Interviewer: The target is a HEAT repeat domain-containing protein from Actinomycetes: MRADVYIGGERSEDELRSLQDWLGQEPAVRRAAALTLREKSAQPGSMGGVLDVLQLVTGNGWSAASFVLSVAAWRQTRPRAPQVTIRRGNTEISISDGTDAELRQVLAVLESRDSEGEPDGPDAGQGPRP

The starting design is an 82-residue minibinder: SEEEAERQLEAMIEKFLKMIKKIRKVLPEDKEEFIRLAHEAAALITEFGEYLEKGDYEKMREVLREMEKILDRKDELLRKAQ

Predicted structure:
């Protein structure tokens, strides 16, 4: 699974660096997810590069859950919790207020859409039904 | 059973979400420890999900024991601040 994280506002670069540093303090989360800061603002006439995106790559759906939970915790450490946008494929979802419902919705999107597009294992027919 | 394990996972997530909402309530000198507890809790939730997919219920029980220790220390830090 791959997702991109954006932080809105004029402090986006500082907040992305803070978030990367926060996530990097947890080796178990870092081993479950690969985190890469990328620059996308290298253009003619621009005054230097700006870190625009924190890229997440994970192998399991629960790694996405740990990432979202860790981002939510990080937002609680900020004096003004920033809006965080997570883009995955054609879907974008934002954490604005950090409510339990909002975070559960983000988790559901990251888990469901990652698994829905692929049949499980070999083409052995239908899986079990509830 | 798988349904019981899924309920335990949801309970851990709910307790974690309640925990992080209280990060501002700890004493300033305890914030770094509280943050480390939050990181450890998130990692345990991830491990629990992995063991659930493998059906390794013994490891899942070990994760639950570790989670209880984390939550107990979290409660101690919150009580100190009250």
């Amino acid at each position: 699974m791959r997702a991109d994280v954006y932080i809105g506002g004029e402090r986006s670069e500082d907040e992305l660096r803070s978030l990367q540093d926060w996530l990097g303090q947890e080796p178990a989360v870092r081993r479950a997810a690969a985190l890469t800061l990328r620059e996308k603002s290298a253009q003619p006439g621009s005054m230097g590069g700006v870190l625009d995106v924190l890229q997440l790559v994970t192998g399991n759906g629960w790694s996405a859950a740990s990432f979202v939970l860790s981002v939510a915790a990080w937002r609680q450490t900020r004096p003004r919790a920033p809006q965080v946008t997570i883009r995955r494929g054609n879907t974008e979802i934002s954490i604005s207020d950090g409510t339990d419902a909002e975070l559960r919705q983000v988790l559901a999107v990251l888990e469901s859409r990652d698994s829905e597009g692929e049949p499980d294992g070999p083409d052995a027919g239908q899986g079990p039904r509830p | 059973s798988e349904e019981e394990a899924e309920r335990q996972l949801e309970a851990m997530i709910e307790k974690f979400l309640k925990m992080i909402k209280k990060i501002r309530k700890v004493l300033p000198e305890d914030k770094e420890e509280f943050i480390r507890l939050a990181h450890e809790a998130a990692a345990l939730i991830t491990e629990f999900g992995e063991y659930l997919e493998k059906g390794d219920y013994e490891k899942m029980r070990e994760v639950l024991r570790e989670m209880e220790k984390i939550l107990d220390r979290k409660d101690e830090l919150l009580r100190k601040a009250q």

How does it sit on the target?

Designer: It has no reliably predicted placement. Every structure and every effect on binding here is computed rather than measured.

Interviewer: Are the binder mutations E14Q, I35H and I45R together favourable or unfavourable?

Designer: Unfavourable, by prediction. They remove a charge from helix 1 and replace hydrophobic side chains on helix 2 with polar ones. Without a dependable pose, contacts cannot explain the result. The start remains the incumbent, the design each variant is built on and compared with.

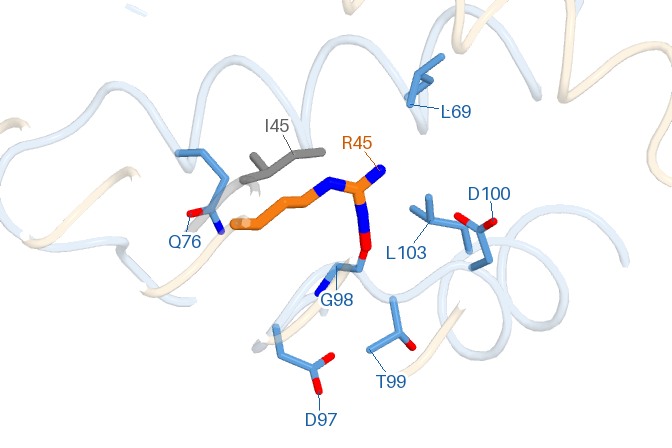
I45R, with the old binder laid onto the new pose, shows the old side chain in gray, the new in orange, and target residues including L69, Q76 and D100 in blue. Dashes in these pictures mark polar contacts in a single prediction; the discussion ignores those that don't recur across predictions.

Interviewer: Is the effect of R24Y, A42Y and G49Y on affinity positive, negative or null?

Designer: Negative, as modelled. Bulky rings arrive on helices 1 and 2, but the placement stays uncertain, and no single tyrosine can be blamed.

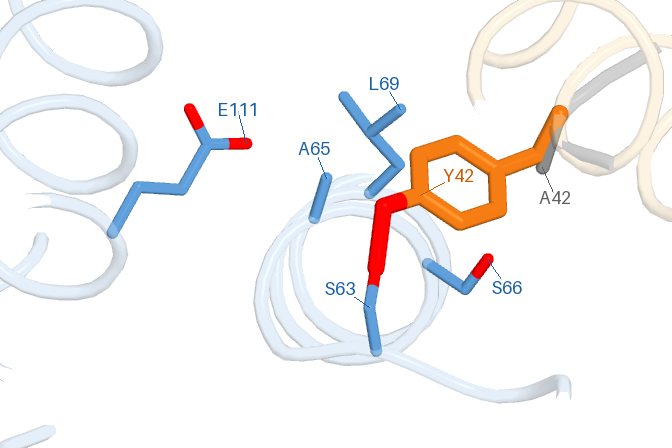
A42Y, with the old binder laid onto the new pose, is shown with target S66, L69 and E111.

Interviewer: Does H39K weaken or strengthen the association?

Designer: It is predicted to do neither. A flexible, positive lysine on helix 2 serves about as well as histidine, and the mutation is not kept.

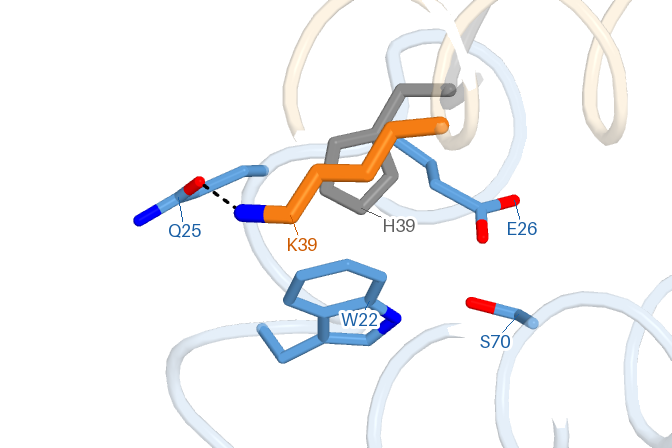
H39K is shown with target W22, Q25, E26 and S70.

Interviewer: Is L17E favourable for binding?

Designer: It looks unfavourable in the prediction. An acid replaces leucine on helix 1. That would be costly if the position needs burying, though neither design is placed firmly enough to tell.

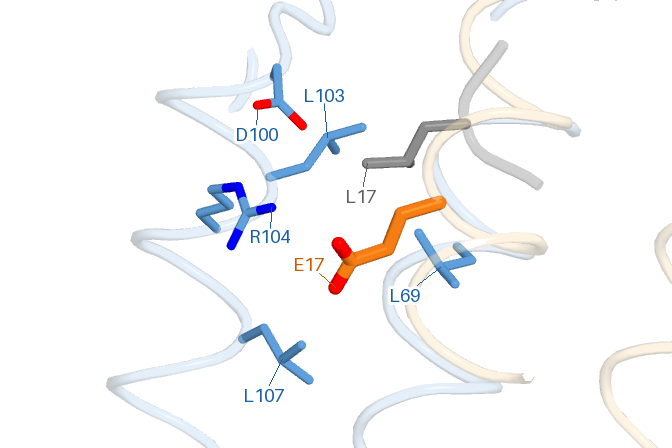
L17E appears with target D100, L103 and R104.

Interviewer: What is the effect of R24L, A42W and E50S on affinity?

Designer: The computed effect is negative. Helices 1 and 2 each lose a charge, and a small helix 2 side chain becomes very large. No trustworthy interface emerges to say which matters.

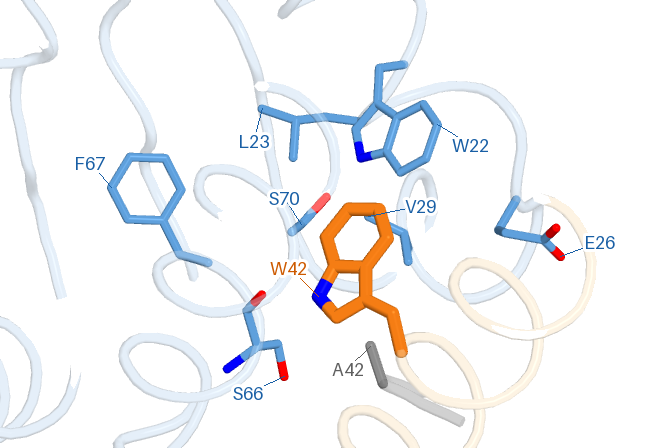
A42W is drawn with target W22, S66 and S70.

Interviewer: Does H39Y strengthen or weaken binding?

Designer: It weakens predicted binding. Since lysine is tolerated here, tyrosine's larger, rigid ring may be the difficulty, but there are no reliable contacts to check.

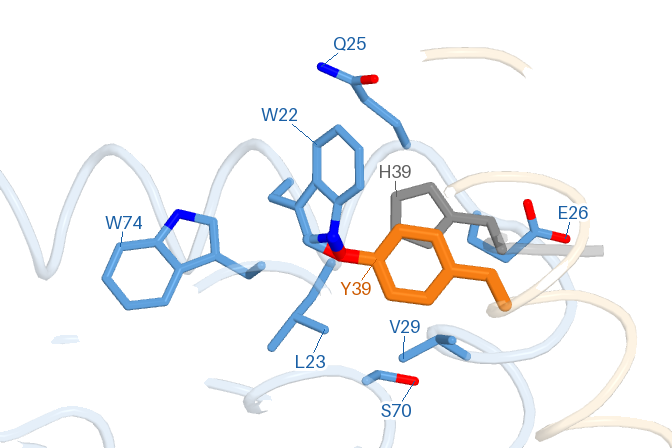
H39Y is shown with target W22, E26 and W74.

Interviewer: Is A42Y alone favourable or unfavourable?

Designer: Unfavourable, as computed. Both earlier variants with a ring at this helix 2 position also fare worse, so I suspect limited room, although the pose remains unresolved.

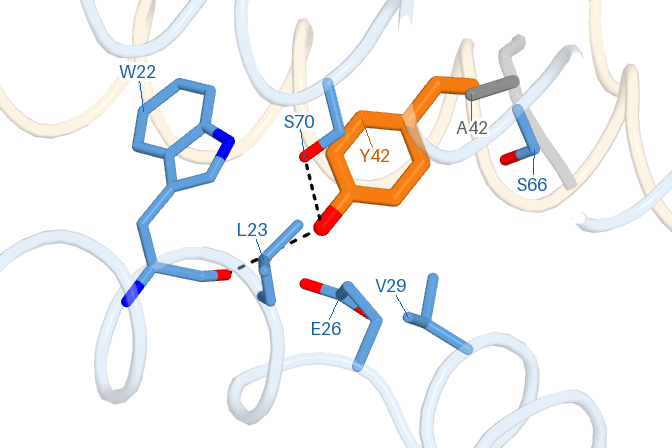
A42Y appears with target W22, E26 and S66.

Interviewer: Do L9I, F16W and G49M have a positive, negative or null effect?

Designer: A negative one on predicted affinity. They reshape hydrophobic side chains on helix 1 and add one to helix 2. The binder still finds no definite position, leaving the cause open.

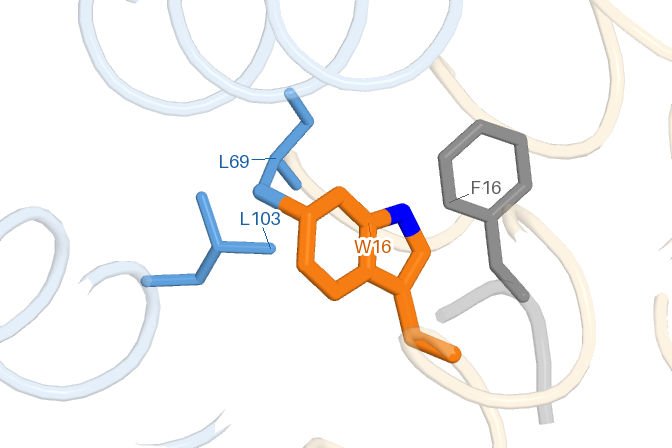
F16W is drawn with target L69 and L103.

Interviewer: What do L17Y, I35Q and H39Y do to the association?

Designer: They are expected to weaken it. H39Y is already detrimental alone, so the more polar side chains at 17 and 35 cannot be judged separately.

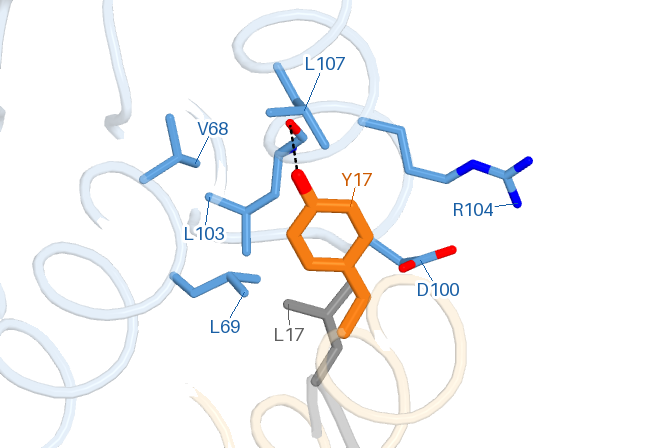
L17Y is shown with target L69, D100 and L103.

Interviewer: Is H39V favourable or unfavourable?

Designer: Unfavourable, the prediction says. Valine is smaller than histidine, so bulk cannot explain everything at 39. Perhaps the position prefers the more hydrophilic histidine and lysine to valine or tyrosine, though no firm pose supports that. The start is still the incumbent.

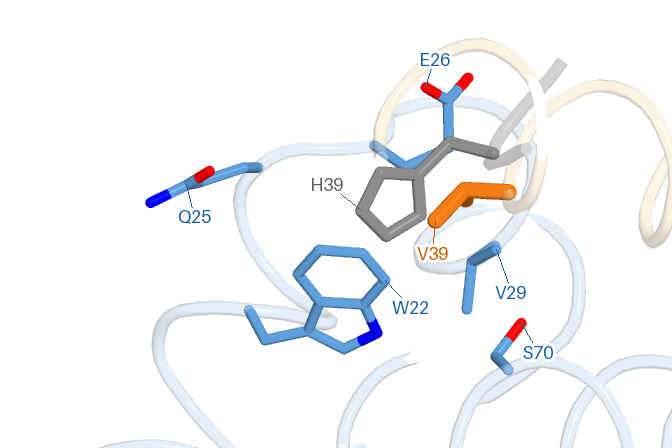
H39V appears with target W22, E26 and S70.

Interviewer: Is the effect of T46G positive, negative or null?

Designer: Positive, with a large predicted gain. The binder now takes a well-defined position, with G46 on helix 2 just grazing target S66. Glycine has only a hydrogen for a side chain, so I infer that it permits a close approach that branched threonine obstructs. That may outweigh glycine's usual cost to helix stability. This variant becomes the incumbent.

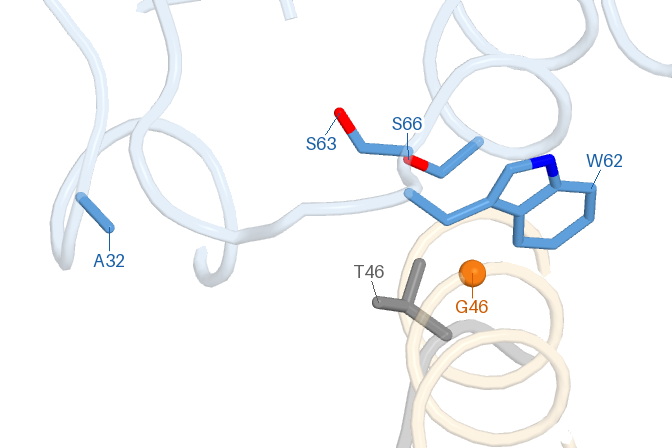
T46G is shown with target W62, S63 and S66.

Interviewer: On that background, does E14A weaken or strengthen the association?

Designer: Neither, as modelled. Glutamate and alanine at this helix 1 position both only brush target R104. The acid apparently contributes little despite the opposite charge nearby, and the incumbent stands.

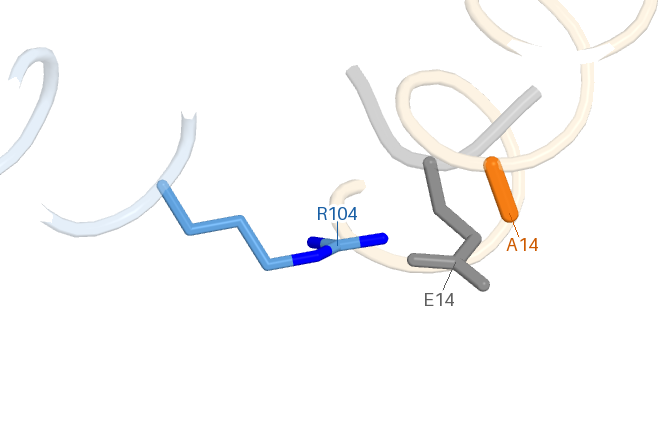
E14A is drawn with target R104.

Interviewer: Is G49E favourable or unfavourable?

Designer: Favourable for predicted binding, and it is carried forward. Glycine here on helix 2 has no consistent target contact, whereas glutamate lies near target E111. Like charges should repel, so that contact does not explain the gain.

Elsewhere, binder R24 gains a hydrogen bond to the backbone of target R78. Binder L17 and I35 stop resting against target R104 and T77, respectively, and binder H39 loses its hydrogen bond to target W22. The benefit might come from this rearrangement, or from glutamate supporting the helix better than glycine.

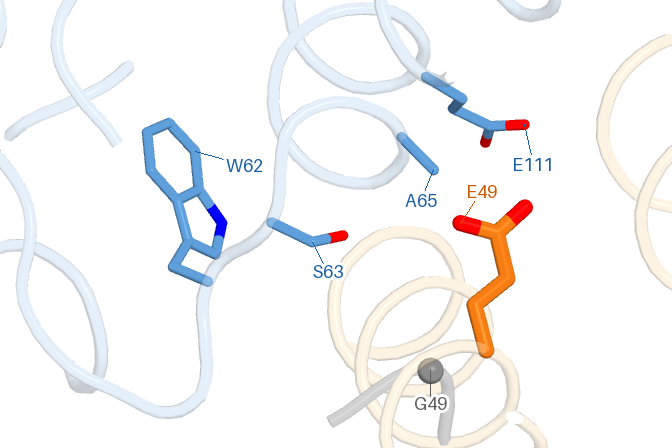
G49E appears with target S63, A65 and E111.

Interviewer: What effect do L17V, A42Q and E53W have on affinity?

Designer: A strongly negative one in the prediction, and the defined pose is lost. In the incumbent, L17 lies against target D100 and L103, and E53 skims target R113. Binder A42 nestles against target L69 and makes a backbone hydrogen bond to target S66. Glutamine may crowd that close fit, consistent with the rings tried at 42, while valine may fall short of leucine's reach. Their effects cannot be separated, and none is kept.

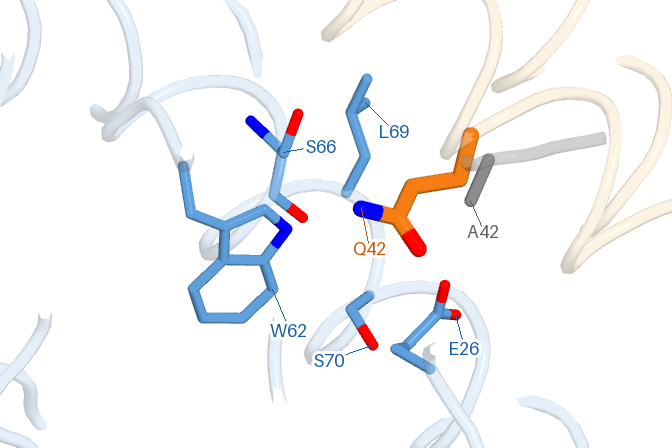
A42Q is shown with target S66, L69 and S70.

Interviewer: Do E14A, A38I and E53W weaken or strengthen the association?

Designer: They strengthen the modelled association, and all three enter the incumbent. Position 14 keeps its faint contact with target R104, as does 53 with target R113. On helix 2, A38 only grazes target A73, while isoleucine also reaches lightly to target W22. Binder A42 loses its packing against target L69.

These contacts hardly explain the gain. E14A is neutral alone on an earlier background, which hints at the larger hydrophobic side chains, but neither is isolated. E53W also belongs to the preceding variant, so a poor combination need not condemn each member.

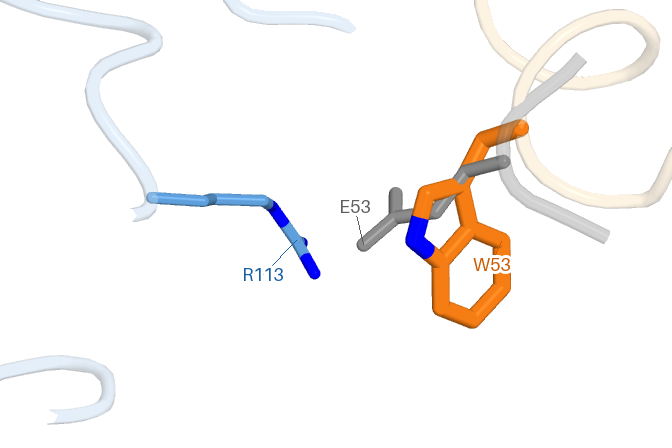
E53W is drawn with target R113.

Interviewer: Are F16V, K21Y and A42G favourable or unfavourable?

Designer: Strongly unfavourable, by prediction, so the incumbent stays. On helix 1, valine at 16 still meets target L69. K21 gives up its salt bridge with target D100, and the tyrosine instead hydrogen-bonds to the backbone of target G98, T99 and D100, lying against those residues and L103. Position 42 keeps its backbone hydrogen bond to target S66.

The binder also shifts. Its I13 gains packing with target A65, and its L17 trades target D100 for L69 and L103. Binder E10 loses its salt bridge to target R104, and binder R24 its hydrogen bond to the backbone of target Q76. The new contacts seemingly fail to repay the lost ones, though no single mutation can be held responsible.

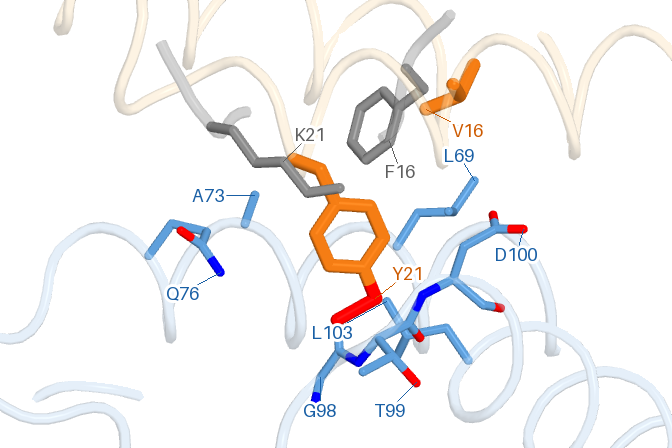
K21Y and F16V appear with target L69, G98, T99 and D100.

Interviewer: Which design is best overall?

Designer: The one carrying E14A, A38I, T46G, G49E and E53W, which has a confidently modelled interface and is predicted to bind far better than the start: SEEEAERQLEAMIAKFLKMIKKIRKVLPEDKEEFIRLIHEAAALIGEFEEYLWKGDYEKMREVLREMEKILDRKDELLRKAQ

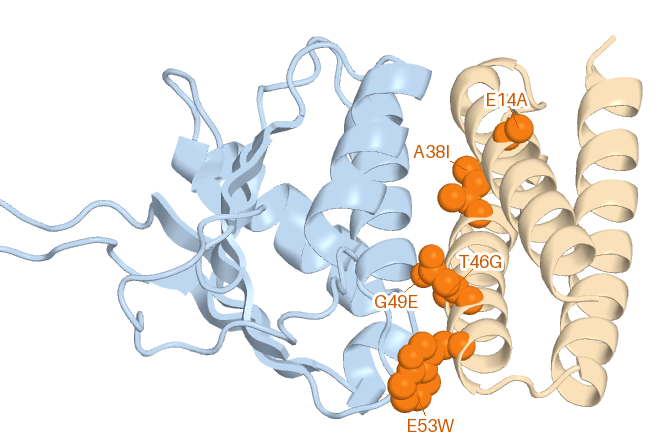
The whole final complex shows the target in pale blue and the binder in pale orange, with side chains that differ from the start as orange spheres.

Interviewer: What does this target want from a binder?

Designer: The predictions favour a hydrophobic face spread over two helices. On binder helix 1, I13 meets target L107, F16 meets L69, L17 meets D100, I20 covers A72, A73 and Q76, and I23 also meets Q76. On binder helix 2, I35 rests against target W22, H39 against W22 and E26, and I45 against L69.

Charged side chains complete that face. Binder E10 and K21 form salt bridges with target R104 and D100, respectively. Binder R24 hydrogen-bonds to the target backbone at Q76 and R78, and binder E50 lies against target G61.

The clearest preference is for small residues facing target S66, where binder A42 and G46 make backbone hydrogen bonds. Glutamate is favoured over glycine at 49, and A14, I38 and W53 are favoured as a set, for less evident reasons. The predictions argue against threonine at 46, bulk at 42, an acid at 17, and tyrosine or valine at 39. More tentatively, they argue against trading the salt bridges for extra packing.